Designing a nanobody against ribonuclease VapC

The starting design is a nanobody that rests all three of its binding loops, the CDRs, on the ribonuclease VapC from Pseudomonadota. Every structure and outcome here is a model's prediction, and none comes from an experiment.

Target: MIAVDTNILVRCLTLDDPAHVPAAKALLAHGDGVFVAKTVLLELEWVLRAAYKLSQPTIQSALEKLLGLPNLSVENPNHVAQALDGYSRGLDFADALHLAASPADEGLFSFDARFVSVAAAAGHLVRLAGSVPAAPGA

Starting design: EVQLVESGGGLVQAGGSLGLSCSASGLTVEDYAMGWYRQAPGKQREFVARIYGFDVTKYADTVKGRFTISRDNAKNTVYLQMNSLKPEDTAVYYCSSLVILRDAYWGQGTLVTVSS

Predicted complex (target, then binder):
């Protein structure tokens, strides 16, 4: 099993560097399997949104098609599946992935009230950090 | 040498359909982000559609739901299926390939005229 970085995936998806596309495609087709880390998926979404100006539905489709490849394995596939669901419901992909990777018992804290609201509507506990009381006796 | 040759343009009534083709030589359409642009008389050339790897597609808002970009890698050809055509779709349609930051190769264009 080999692993690939974000740039290999970007070449295969965007096809904007034809000199490197054949080599990147050959790696992604590796017969013994290809591993993709969660951090690589996180960076890929950011590159597609920030550098290539792709919309959320286009990026979601791209991530789903990539993850549908039969020879591809992703780190913590349950976290990635939850993150993609949250992304489809209006979470930033980074927020959705952080949430999916977090312990559920006390919740994830954030200063971002929109994140709190959207996550709650999707059935996940995210707590607004501004509610932390001042230290006792301070 | 790279050549992109568009075909399939013509006259069609509003509400009708038309399929455009772009035959490529000197490049492999599977390895390029391929696109369609159009230019109406007196207007700037505008983006219509693009196809990326894994058949991921992008459309201009003015054509979403009516136009479909696709490719046939065996024929080295890109297609634009245009449905529910409107008079404002009248333009010269150009096939292009994407290279970093700008399109690198262009066809000569095919005229589409939509009559009311």

Numbering is sequential along each chain and follows no antibody scheme. In CDR1, Glu30 and Asp31 engage target Lys25, and Tyr32 leans on target Pro18. In CDR2, Phe54 sits in a largely hydrophobic patch that includes target Cys12, Leu13 and Leu28. Gly53 beside it and Ile100 in CDR3 form backbone hydrogen bonds with target Leu13 and Asp16, respectively. This design is the current lead until another beats it.

Q: Up, down or flat: how does Y32N+A33I+Y52H+V99L affect predicted binding?

A: Far down. Binder Tyr32 had rested on target Pro18, and binder Tyr52 on target Thr14 and Leu54, while the other two positions made only glancing contact. The new design cannot be placed reliably on the target, and no single edit can be blamed.

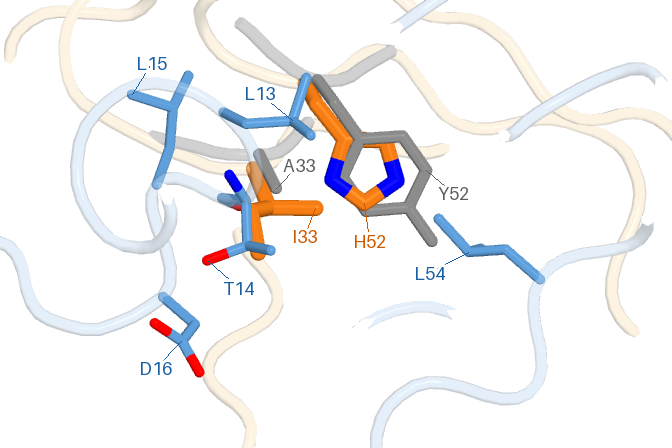
Y52H and A33I are laid onto the earlier pose near target Thr14, Leu15 and Leu54, with old side chains gray, new ones orange and target residues blue. Here and below, any dashes link polar atoms that lie close in one sampled model; the discussion ignores those that don't recur across predictions.

Q: Is D31S predicted to be harmful or helpful?

A: Harmful, apparently. Serine keeps the contact with target Val21 but has no charge for a salt bridge to target Lys25. Binder Glu30 takes up a bridge to that lysine, which seems not to repay the loss.

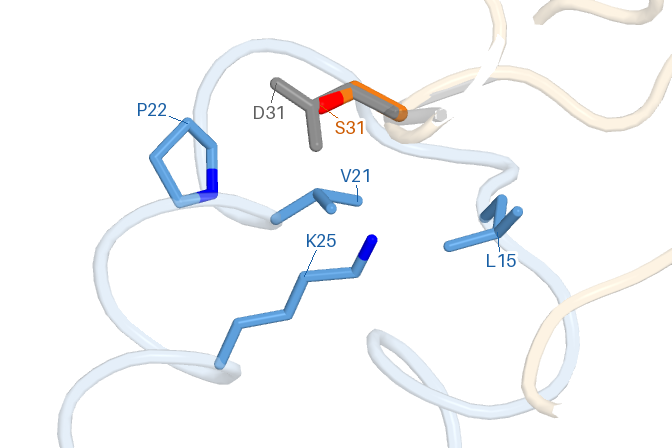
D31S is shown with target Val21, Pro22 and Lys25.

Q: Is K58E favourable or unfavourable for modelled binding?

A: Favourable. The lysine grazed target Lys53 and Leu54, and the glutamate grazes target Leu54, Ser55 and Thr58. Such light contacts explain little, though removing a positive charge near target Lys53 may relieve repulsion. K58E joins the current lead.

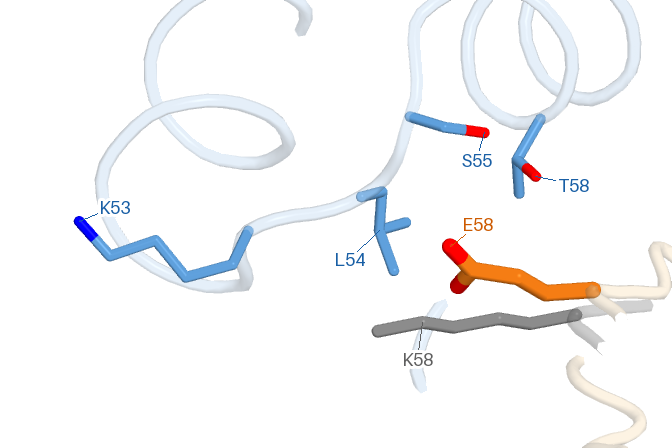
K58E is shown with target Lys53, Leu54, Ser55 and Thr58.

Q: Does Y32I compromise predicted binding relative to the current lead?

A: No, it roughly matches it. Isoleucine rests on target Pro18 as tyrosine did, so the ring appears dispensable. Binder Ala33 gains a backbone hydrogen bond with target Leu15, without clear benefit, and the edit is not kept.

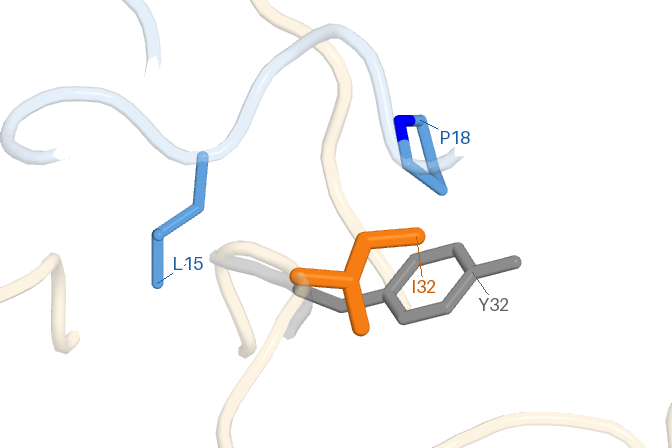
Y32I appears beside target Leu15 and Pro18.

Q: Does E58L raise computed binding?

A: It doesn't; it lowers it sharply. Of glutamate's light contacts with target Leu54, Ser55 and Thr58, leucine retains only the last, and the nanobody shifts. A greasy side chain probably suits this rather polar spot poorly.

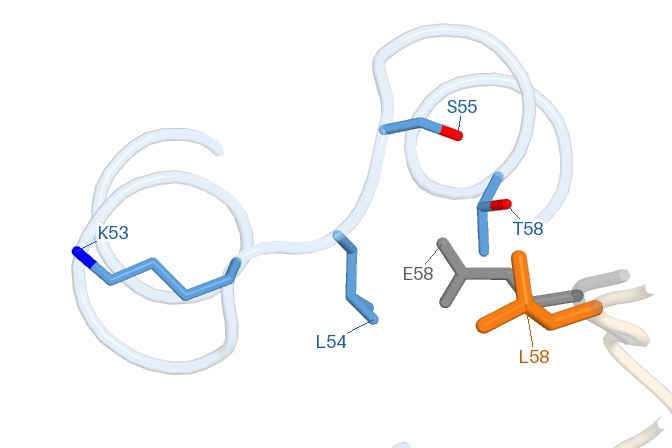
E58L appears beside target Leu54, Ser55 and Thr58.

Q: In what direction, if any, would Y52F move predicted binding?

A: No direction; it stays about level. The binder's tyrosine lay against target Thr14 and Leu54, whereas phenylalanine only brushes these and nearby residues. The hydroxyl seems to add little, and the current lead keeps its tyrosine.

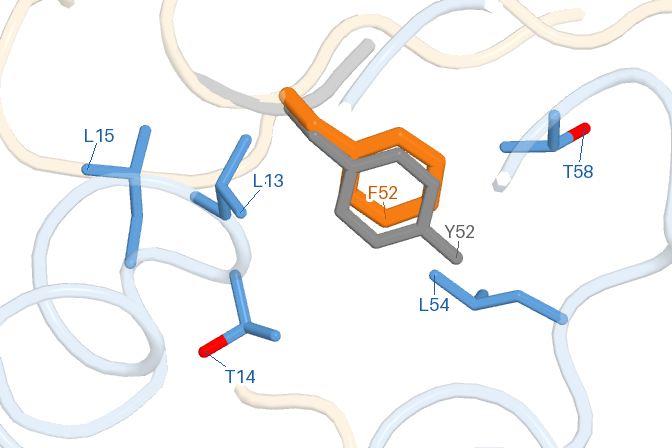
Y52F is drawn with target Leu13, Thr14, Leu15 and Leu54.

Q: Up, down or flat: what does Y32V do to modelled binding?

A: Flat. Even the small valine reaches target Pro18, again suggesting that a modest nonpolar contact does as well as a ring. The current lead is unchanged.

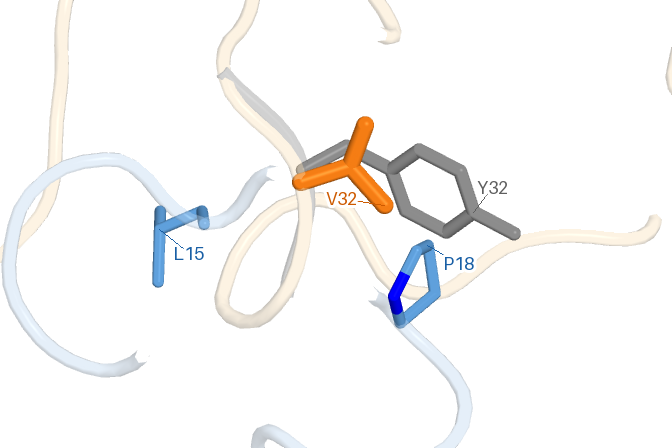
Y32V is drawn with target Leu15 and Pro18.

Q: Is F54Y expected to be harmful or helpful?

A: Neither, apparently. Tyrosine still presses against target Cys12, Leu28, Leu66 and Leu69, though it gives up packing with Leu13 and Lys65 and a backbone hydrogen bond to that lysine. Keeping an aromatic ring in the patch may be what counts. Binder Phe54 stays.

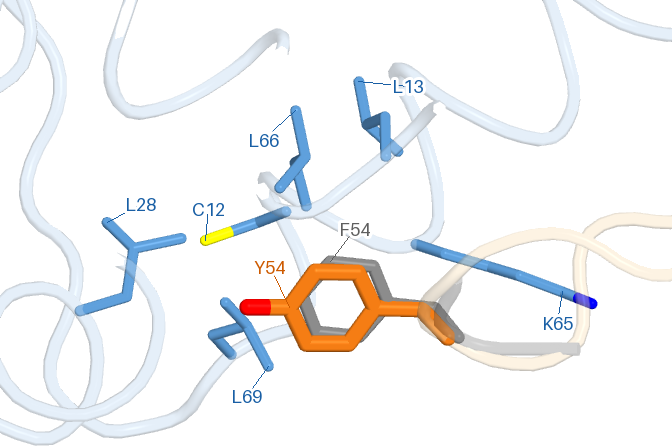
F54Y is shown among target Cys12, Leu28, Leu66 and Leu69.

Q: Is E30D+G53S+F54L+E58N favourable or unfavourable for predicted binding?

A: Strongly unfavourable. No dependable bound arrangement emerges. The edits alter residues that hydrogen-bonded to target Lys25 and Leu13, take the ring out of the hydrophobic patch and remove the charge at binder position 58. Their effects cannot be separated.

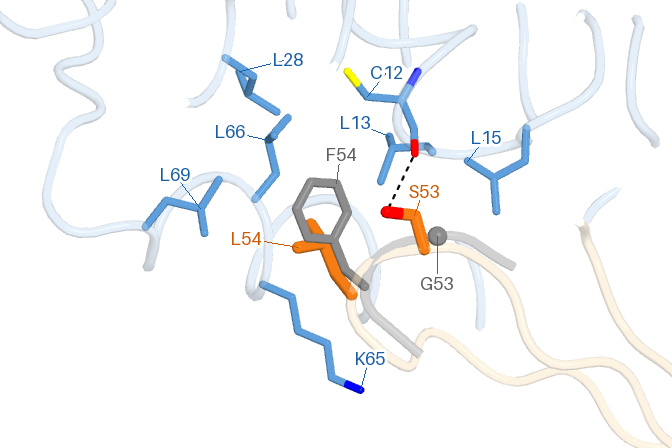
F54L and G53S are shown with target Cys12, Leu13, Leu28 and Lys65.

Q: Does G53P compromise computed binding relative to the current lead?

A: Yes, severely. Glycine's backbone hydrogen-bonded to that of target Leu13, and with proline the nanobody finds no convincing fit. Proline lacks an amide hydrogen and restricts the backbone, either of which could spoil this close approach.

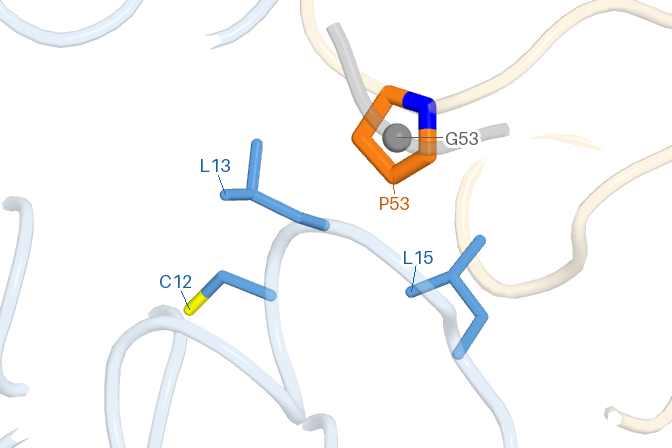
G53P appears beside target Cys12, Leu13 and Leu15.

Q: Does E30D+G53Y+D55T+E58L raise predicted binding?

A: It doesn't; it lowers it greatly. Binder positions 30, 53 and 55 had made backbone hydrogen bonds to target Lys25, Leu13 and Lys65, and now the whole placement is uncertain. E58L was already damaging alone, and a bulky ring replacing glycine may add to the trouble.

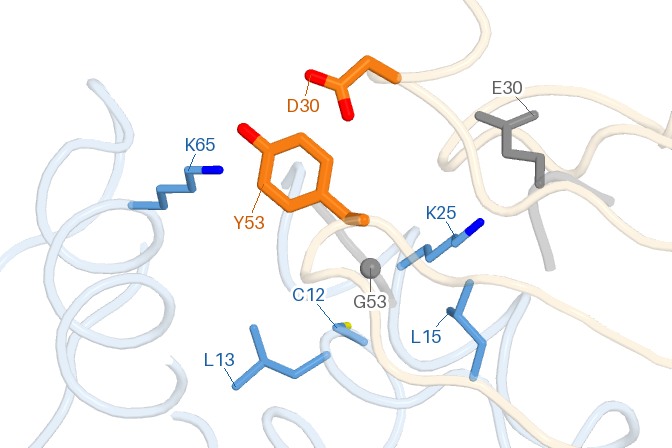
G53Y and E30D are drawn with target Leu13, Leu15 and Lys25.

Q: In what direction, if any, would V56R move modelled binding?

A: Steeply downward. Valine sat against Ala62 on a target helix, and the arginine design has no trustworthy pose. A long, positive side chain may be crowded there, or repelled by nearby target Lys65.

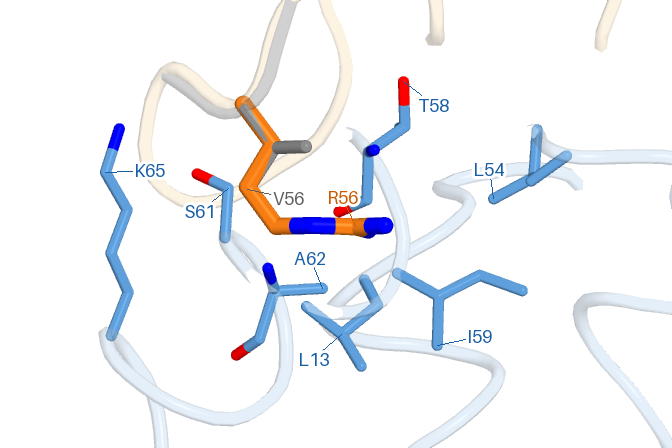
V56R is laid onto the earlier pose near target Leu13, Ala62 and Lys65.

Q: Up, down or flat: how does G53A affect predicted binding?

A: Down. Alanine keeps the backbone bond with target Leu13 and adds packing against Leu13 and Leu15, while binder Thr57 and Glu58 gain hydrogen bonds. However, binder Phe54 loses target Cys12 and Leu28, and binder Asp31 loses target Val21. One methyl group seems enough to nudge the loops away from more valuable contacts.

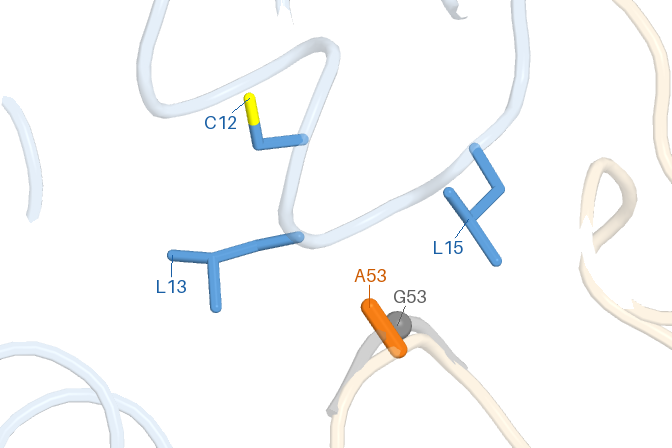
G53A is shown with target Cys12, Leu13 and Leu15.

Q: Is I100Y harmful or helpful to computed binding?

A: Helpful, apparently. The backbone bond with target Asp16 survives, and tyrosine both lies against target Asp17 and hydrogen-bonds to it. A ring carrying a hydrogen-bond donor plausibly suits this acidic loop better than a pure hydrocarbon does. I100Y joins K58E in the current lead.

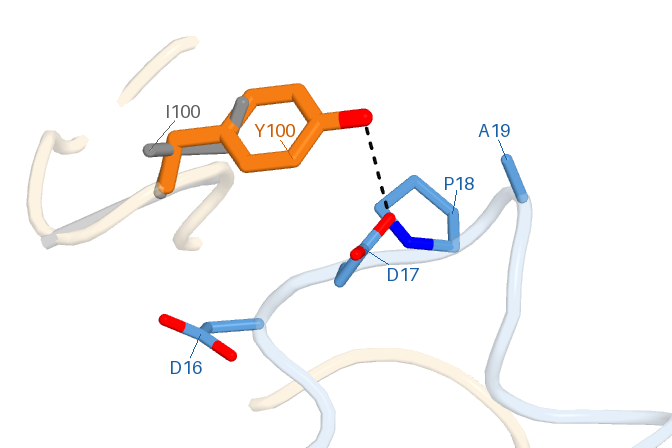
I100Y appears beside target Asp16, Asp17 and Pro18.

Q: Is Y32F+G53V+V99N+Y100H favourable or unfavourable for modelled binding?

A: Very unfavourable. The replaced residues had engaged target Leu13, Asp16, Asp17 and Pro18, and the new design gives no reliable contacts to compare. G53V is a reasonable suspect, given how alanine and proline fared, but this design does not isolate it.

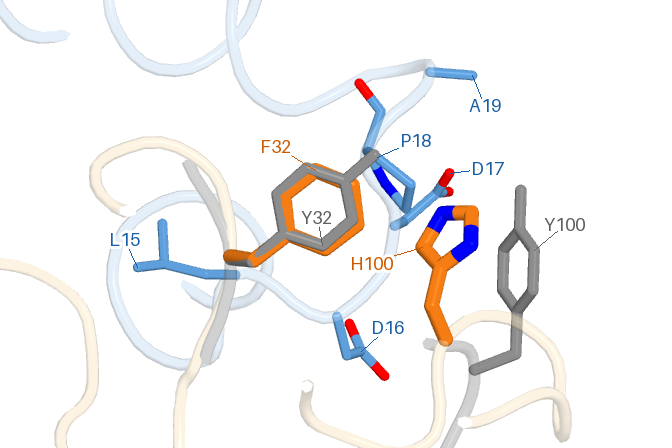
Y100H and Y32F are laid onto the earlier pose near target Asp16, Asp17 and Pro18.

Q: Does F54R compromise predicted binding relative to the current lead?

A: Yes, badly. Phenylalanine nestled among target Cys12, Leu13, Leu28, Lys65 and Leu69, and with arginine no credible complex is found. The likely cost is burying a positive charge among leucines and beside a lysine.

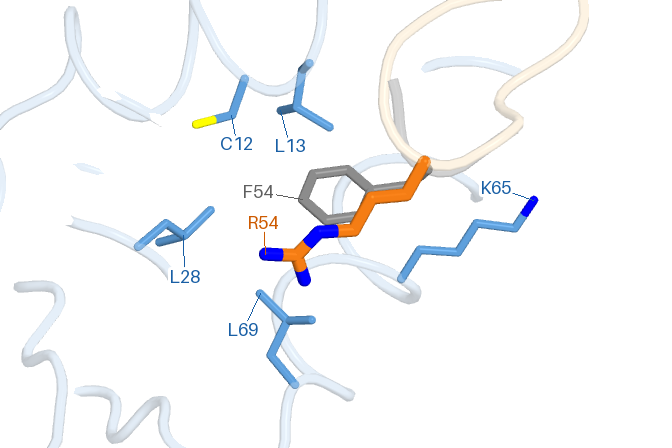
F54R is laid onto the earlier pose among target Leu13, Leu28 and Lys65.

Q: Does Y32T+F54W+V99Y+L101M raise computed binding?

A: It does. Binder Trp54 keeps most of phenylalanine's contacts, exchanging target Leu69 for Leu66. Binder Thr32 leaves target Pro18 and only skims Leu15, while binder Tyr99 rests on that proline as valine did. Binder Met101 retains leucine's contact with the target's Tyr52 and adds packing with target Ala51 and a backbone hydrogen bond to target Asp16. Elsewhere, binder Ala33 gains packing and a backbone bond with target Leu15, and the binder's own Tyr52 reaches target Leu13. No one edit can take the credit, and all four are kept.

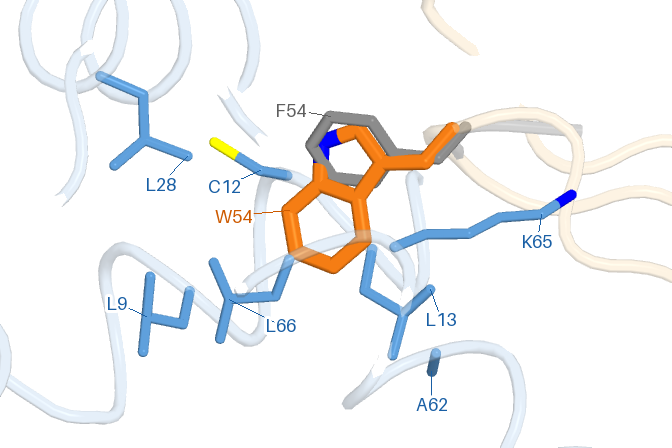
F54W is shown among target Cys12, Leu13, Leu28, Lys65 and Leu66.

The best design overall is therefore Y32T+F54W+K58E+V99Y+I100Y+L101M. It is predicted to bind far better than the start, with a confidently modelled interface.

Final design: EVQLVESGGGLVQAGGSLGLSCSASGLTVEDTAMGWYRQAPGKQREFVARIYGWDVTEYADTVKGRFTISRDNAKNTVYLQMNSLKPEDTAVYYCSSLYYMRDAYWGQGTLVTVSS

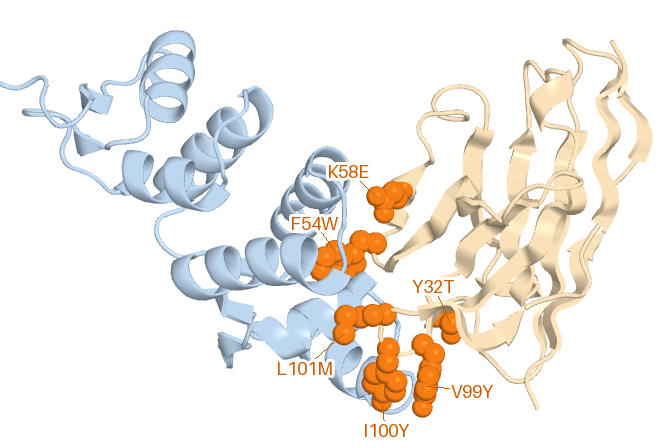
The whole final complex shows the target in pale blue, the binder in pale orange and side chains that differ from the start as orange spheres.

So what does this target want? The predictions favour an aromatic ring at binder position 54 for the leucine-rich patch, with glycine at 53 against the target backbone and a compact valine at 56. They favour aspartate at 31 to pair with target Lys25, glutamate at 58, and tyrosine at 100 for the target's acidic loop. Binder Tyr99 and Met101 fit the best design, though neither was tested alone. Binder position 32 tolerates smaller side chains, and 52 accepts tyrosine or phenylalanine.

The predictions argue against replacing binder Gly53, putting arginine at 54 or 56, putting leucine at 58, or trading the charge at 31 for serine.